Shaping a minibinder against a DUF2612 domain-containing protein

The starting design is a 67-residue minibinder that lays three helices against a largely helical surface of its target, a DUF2612 domain-containing protein from Bacteroidales.

Starting design: MSIKELKKEYKRLKKKLVKMLEDGDDDEKDIFKVVQKIIEVYEKLKKVHKGGDDPYSMFKLLHSDDN

Target: MKDSEFYDSFEHILEDGLIKVCRGAGLVGDTLLRSDDIDGKWDDYIKDYVADAVENFNQYPEAAISWAGFLGIGVAHWWDANWQGHRNDSYSSFYGSRGWDDMDEHVLRDLLGLKLDGKEAKRISDTMLSCALATLGLLRHEGIETQTERGFFVLTRSYSVLYRIGAGIELQRLGYKAVPIQIRK

In silico complex, binder last:
Amino acid sequence: MKDSEFYDSFEHILEDGLIKVCRGAGLVGDTLLRSDDIDGKWDDYIKDYVADAVENFNQYPEAAISWAGFLGIGVAHWWDANWQGHRNDSYSSFYGSRGWDDMDEHVLRDLLGLKLDGKEAKRISDTMLSCALATLGLLRHEGIETQTERGFFVLTRSYSVLYRIGAGIELQRLGYKAVPIQIRK
Amino acid sequence: MSIKELKKEYKRLKKKLVKMLEDGDDDEKDIFKVVQKIIEVYEKLKKVHKGGDDPYSMFKLLHSDDN
Repeated sequence: MKDSEFYDSFEHILEDGLIKVCRGAGLVGDTLLRSDDIDGKWDDYIKDYVADAVENFNQYPEAAISWAGFLGIGVAHWWDANWQGHRNDSYSSFYGSRGWDDMDEHVLRDLLGLKLDGKEAKRISDTMLSCALATLGLLRHEGIETQTERGFFVLTRSYSVLYRIGAGIELQRLGYKAVPIQIRK
Repeated sequence: MSIKELKKEYKRLKKKLVKMLEDGDDDEKDIFKVVQKIIEVYEKLKKVHKGGDDPYSMFKLLHSDDN
């Protein structure tokens, strides 16, 4: 199998599996809500996110994977609340007071307005951790070592999946049943 | 190498990685070589920087301008 076909297959299998995890937690429905605007921001962010994740993944792989999901939540928040004001934000605008380290807390507390020790915030955080652990489980099942060439590119695809998962979680939390086309300008 | 020189090399390598990923023309092997160099420079920074064991201190180092 060519490497691109393998990565595409891995991405598809992973996304299907993570949707099931999130559905089991009550965070998404049968399908993942998607927005072209939100998906398009990932094209802007992915290279910088991946580059930042290089050192963080070696030490904190669960955070490197799941933080992409919190980024997706954050973008979906601004997409709903004030897209015109935030559509051009850099990815680093989602950093917390400690930078990358507390991006999850910043998104949950400061953007979503949730209490970090509250039931809703814990459900999201626990589910994101479960998604990260499931991702690492799939890598092990496929015999992919994370500190290898293949591991790096598989993880890049994994960040993309987590981002879409996070965005879908927030869109459903906001009450969307279908995502209308919004003005991108 | 000094901290200033290591920070400069780190930033250069990250920009290079971003460019390689954006263009999509490079062999995966060559991209991963840049990834490995980033890790090497980051580990060197951790060893020479007084706050190297603290992720927040490392974040401040790499996002500050020492000019």

The binder's helix 1 runs along the target from K47 to E55. Helix 2 covers the target's hydrophobic V54, F152 and F153, and helix 3 rests on the target loop bearing Y95, R98 and G99. Every structure and binding outcome here is predicted, and none is measured. Each step mutates the parent, meaning the best design so far, and all mutations are in the binder.

1. What does K14T/Y42S do to helices 1 and 2? It comes out far behind the parent in the prediction. The binder's K14 forms salt bridges with target D52 and E55 and a hydrogen bond to the backbone of A51, while binder Y42 leans on E55. The variant cannot be placed reliably, but both new side chains are probably too short to reach these partners.

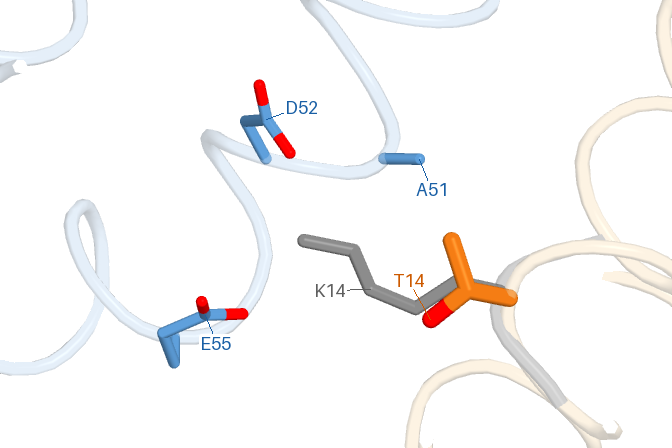
K14T laid onto the parent's pose, with the old side chain gray, the new one orange and target A51, D52 and E55 blue. Only one of the repeated predictions is pictured each time, with dashes for its possible hydrogen bonds; the text follows the consensus of the predictions, so the two can differ.

2. How does F32Y/V35A fare in helix 2? Predicted affinity is about unchanged, and the parent stays. Tyrosine keeps the ring's contacts with target T148, E149 and F152 and adds hydrogen bonds to the backbone of Q147 and T148. Alanine still meets target V54 and F152, though its smaller surface may offset any gain from those bonds.

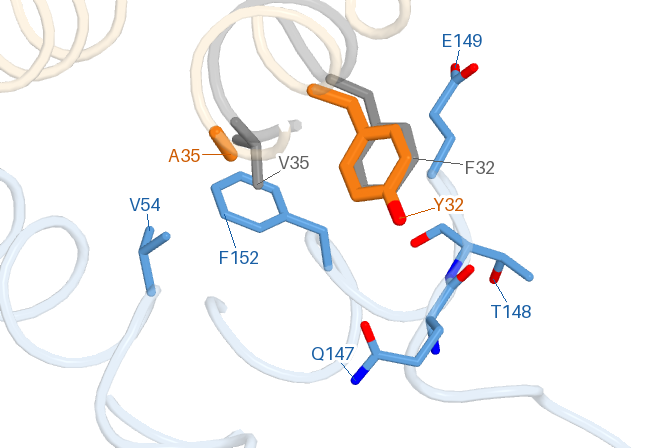
F32Y/V35A with target V54, Q147, T148, E149 and F152.

3. What if L17K/L21E puts two charges into helix 1? Predicted affinity falls steeply, and no dependable pose emerges. In the parent, L17 covers target A51, and L21 lies against target K47 and V50. Burying charges on this mostly nonpolar stretch is likely to be costly.

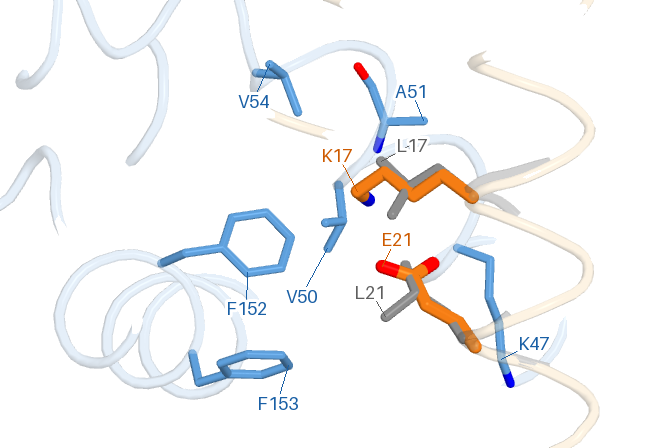
L17K/L21E laid onto the parent's pose, with target K47, V50, A51, V54, F152 and F153.

4. What comes of the smaller hydrophobic side chains of L17V/F59L? The pair is computed to be strongly unfavorable, with the binder's placement uncertain. Valine may reach target A51 less well than leucine, and it suits a helix less. In helix 3, leucine replaces a ring that rests on target Y95, R98 and G99.

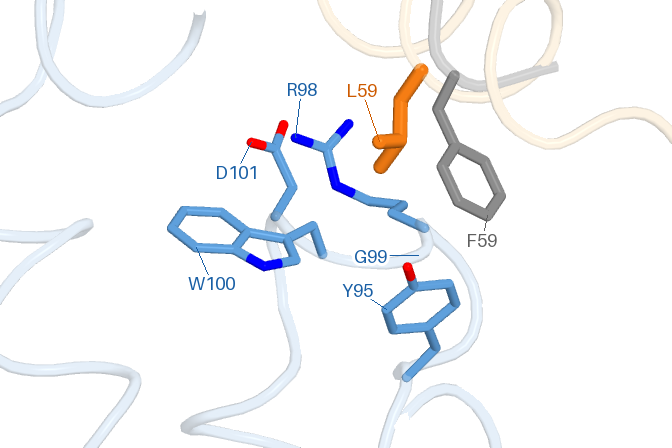
F59L laid onto the parent's pose, with target Y95, R98, G99, W100 and D101.

5. How does helix 2 take V35I/I39T? The variant lands far behind in the prediction and has no trustworthy pose. Both original residues touch target V54, and binder V35 also meets target F152. Isoleucine may crowd that spot, while threonine brings a hydroxyl to a nonpolar contact.

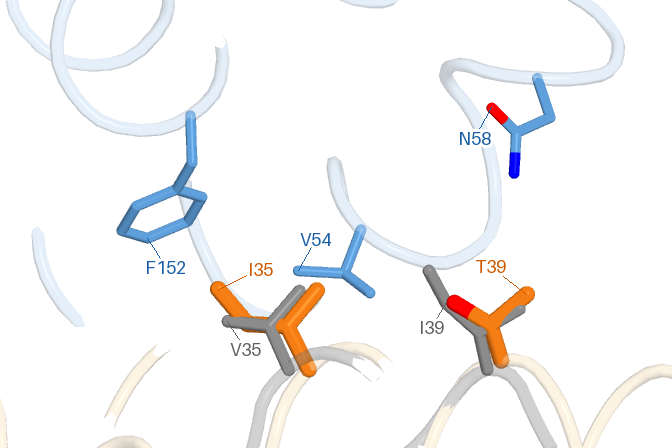
V35I/I39T with target V54, N58 and F152.

6. What follows from I31R/Y42D, also in helix 2? Predicted affinity falls sharply. The parent's I31 sits against target F153, and its Y42 against target E55. With no reliable model of the complex, the likely explanation is a charge on a hydrophobic patch, an acid beside an acid, or both.

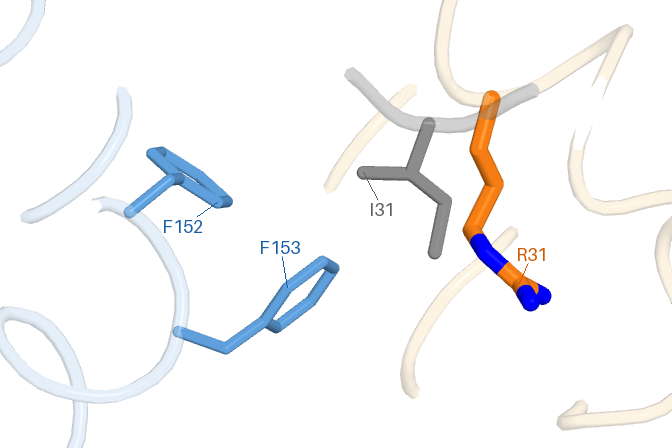
I31R laid onto the parent's pose, with target F152 and F153.

7. Where does K14E/Y56T lead? It comes out about level in the prediction and is not kept. The binder adopts a different pose, in which E14 leaves the acidic patch to touch target G137 and form a salt bridge with R140. T56 has no steady partner, whereas Y56 lies on target R98. The tie therefore says little about whether the original site accepts an acid.

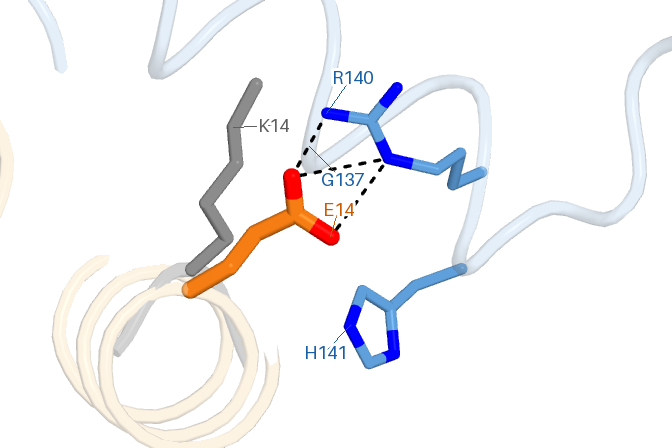
K14E with the old binder laid onto the new pose, beside target G137, R140 and H141.

8. What do the histidines of F32H/I38H do in helix 2? They are computed to be highly unfavorable and leave the pose unresolved. The parent's F32 nestles against target T148, E149 and F152, and its I38 touches target V54. Histidine is plausibly too polar for one or both places.

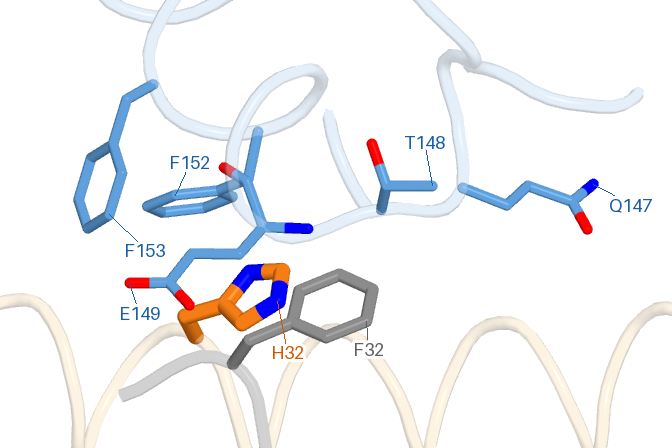
F32H with target Q147, T148, E149, F152 and F153.

9. What about F59N alone? Predicted affinity holds about steady, and the parent is retained. Asparagine trades the ring's contacts with target Y95, R98 and G99 for a hydrogen bond to D101. Elsewhere, binder Y42 gains contact with target Q59, and binder E28 loses its hydrogen bond to target Y7. The ring seems dispensable, which casts suspicion on L17V in step 4.

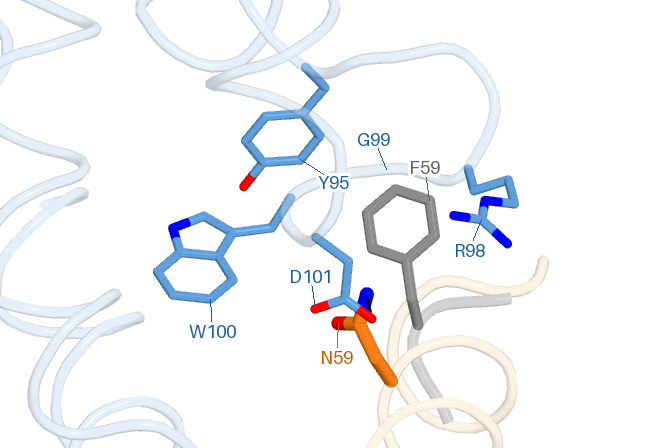
F59N with target Y95, R98, G99, W100 and D101.

10. How does K14F compare with the parent? It comes out far behind in the prediction, with no credible pose. Phenylalanine can supply neither lysine's salt bridges to target D52 and E55 nor its hydrogen bond to the A51 backbone, suggesting that this site calls for a positive, polar tip.

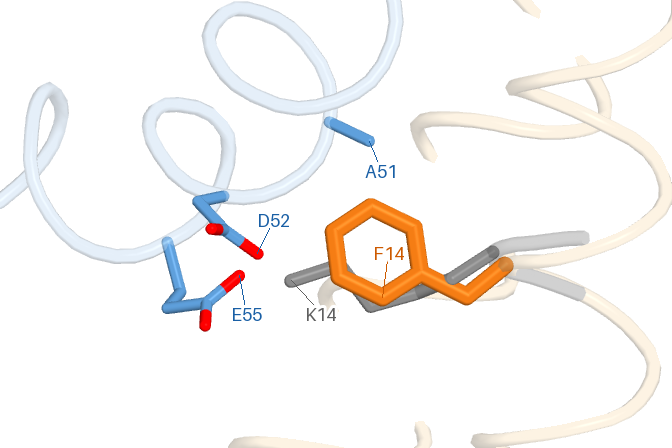
K14F laid onto the parent's pose, with target A51, D52 and E55.

11. What is the effect of E22K/Y56N? Predicted affinity falls. In helix 1, E22 lies against target K47, which the like-charged K22 only grazes. In helix 3, Y56 rests on target R98, whereas N56 merely brushes R98 and D101. Hydrogen bonds from binder E28 to target Y7 and from the binder's K29 backbone to target E149 also vanish, so the cost may be spread widely.

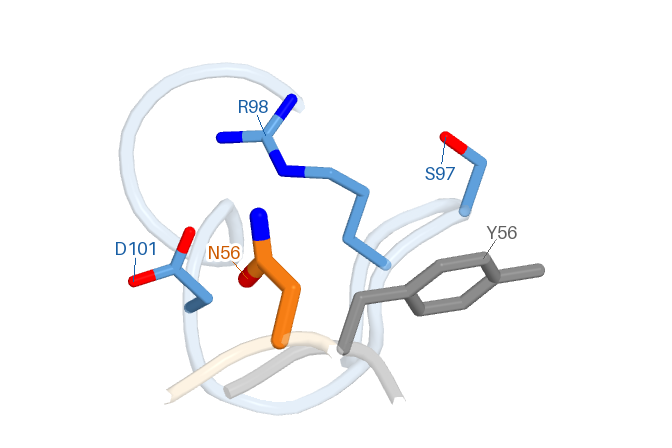
Y56N with target S97, R98 and D101.

12. How does Y10K/K46H turn out? It is computed to be unfavorable. K10 in helix 1 replaces tyrosine's hydrogen bond to target E55 with a salt bridge, and H46 in helix 2 hydrogen-bonds to target Q59. The pose shifts, however, bringing binder I31 onto target F152 and binder P55 onto target R98 and D101. The binder loses its K14 and E28 hydrogen bonds and its Y56 contact, which may outweigh the gains.

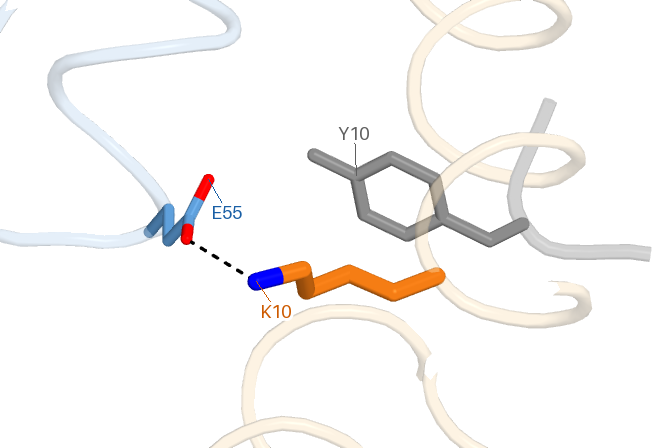
Y10K with target E55.

13. What does K14R change? Predicted affinity rises, and this variant becomes the parent. Arginine still lies on target A51, but its salt bridges go to D48 and D52 instead of D52 and E55, and its hydrogen bond moves to the D48 backbone. Its longer reach and broad charged group appear to fit this acidic cluster better.

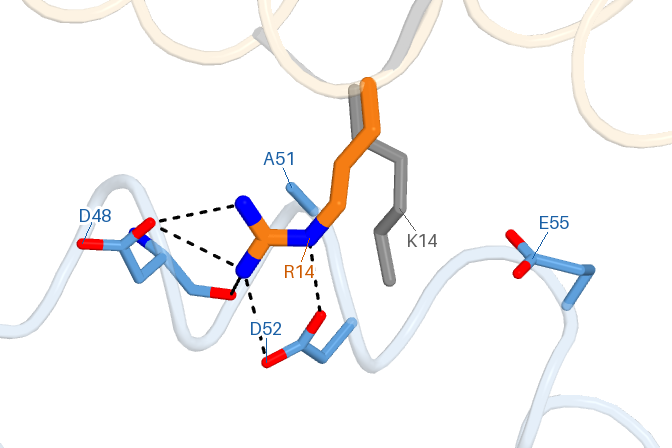
K14R with target D48, A51, D52 and E55.

14. What happens when F32Y/Y42F swaps the aromatic residues of helix 2? The pair comes out ahead in the prediction and is carried forward. Y32 keeps the ring's packing and adds hydrogen bonds to the backbone of target Q147 and T148, as in step 2. F42 stays on target E55 and also meets Q59. Either mutation, or both, could supply the gain.

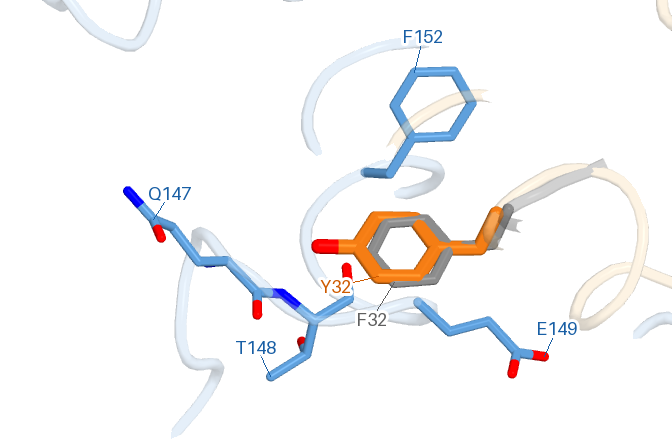
F32Y with target Q147, T148, E149 and F152.

15. How does this parent respond to L17V/E28W? Predicted affinity falls a long way, and the pose becomes uncertain. Binder E28 hydrogen-bonds to target Y7 and lies against E149 and F153, where tryptophan may be too bulky. L17V, facing target A51, also features in the large loss of step 4, though neither step isolates it.

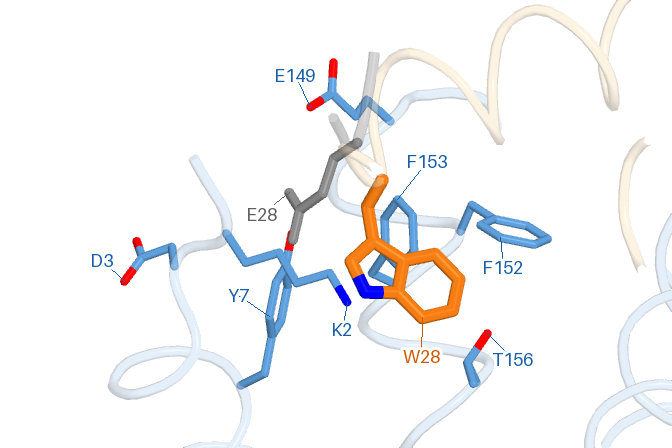
E28W laid onto the parent's pose, with target K2, D3, Y7, E149, F152, F153 and T156.

16. What does E28D/K46Q bring to helix 2? It is computed to be favorable and joins the parent. Q46 hydrogen-bonds to target Q59, which lysine hardly reaches. D28 stays against target E149 and F153, but loses the bond to Y7 and sits near the acidic D3 and E149. The new glutamine bond is the easier explanation, although the two effects are not separated.

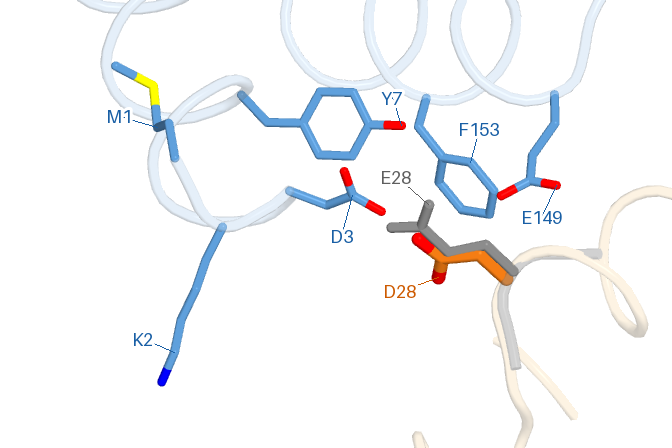
E28D with target M1, K2, D3, Y7, E149 and F153.

17. Where does Y56K in helix 3 leave the design? It comes out behind in the prediction and is dropped. Lysine lies against target R98 just as tyrosine does, so the partner is unchanged. An aromatic face probably suits arginine better than another positive charge.

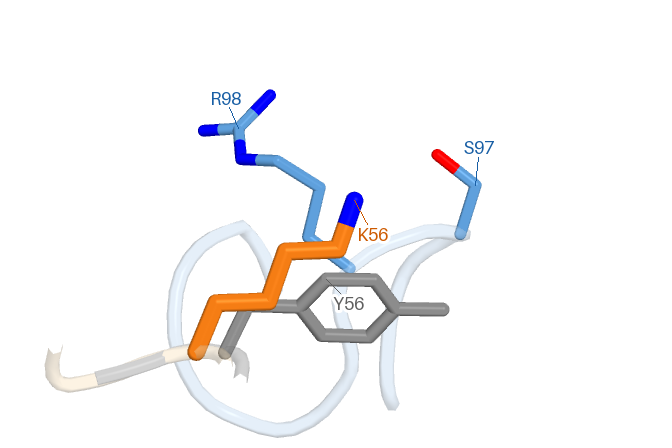
Y56K with target S97 and R98.

18. What results from V35M in helix 2? Predicted affinity falls heavily, so valine stays. Methionine still touches target V54 and F152, but binder Q46 loses its hydrogen bond to target Q59. The longer side chain may nudge the helix away, though the contacts alone do not explain so large a loss.

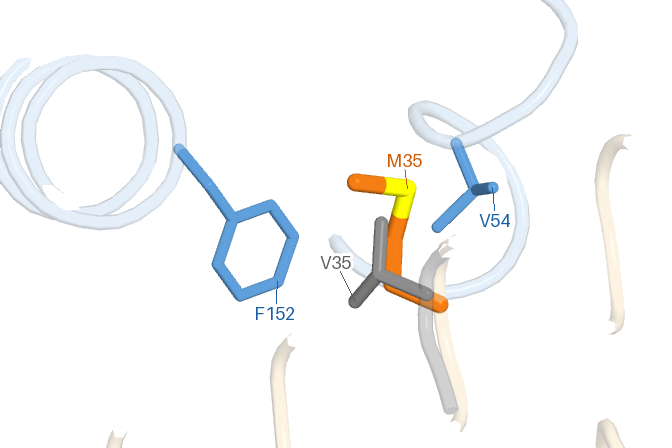
V35M with target V54 and F152.

The best design overall comes from step 16. It carries K14R/E28D/F32Y/Y42F/K46Q, comes out far ahead of the start in the prediction, and has a confidently modelled interface.

Final design: MSIKELKKEYKRLRKKLVKMLEDGDDDDKDIYKVVQKIIEVFEKLQKVHKGGDDPYSMFKLLHSDDN

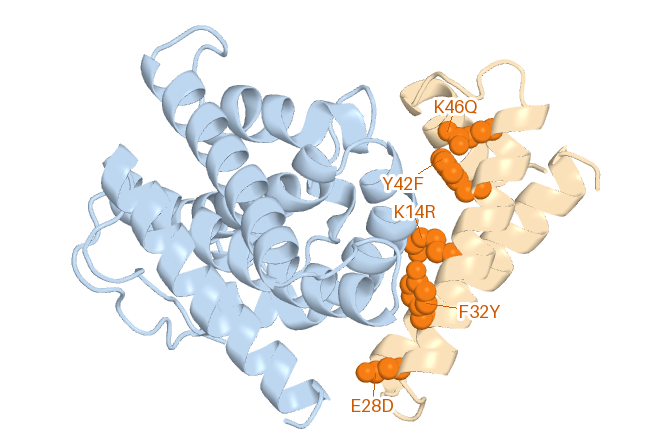
The final complex, with the target pale blue, the binder pale orange and the side chains that differ from the start as orange spheres.

Against this target, the predictions favor a hydrophobic center edged by well-matched polar groups. Binder L17 and L21 cover the target's K47 to A51 stretch, while binder I31, V35, I38 and I39 cover target V54, F152 and F153. Position 35 appears to need a small side chain. At the edges, the clearest preference is arginine at 14, facing target D48 and D52. Binder Y32 with F42, and D28 with Q46, are favored as pairs, adding hydrogen bonds to the target's Q147 and T148 backbone and to Q59. Tyrosine is worth keeping at 56 and perhaps at 10, whereas 59 accepts asparagine.

The predictions argue against phenylalanine at binder position 14, extra bulk at 35 and a positive charge at 56. On the less direct evidence of paired mutations, they also disfavor shortening L17 and placing charged or polar side chains in the hydrophobic center.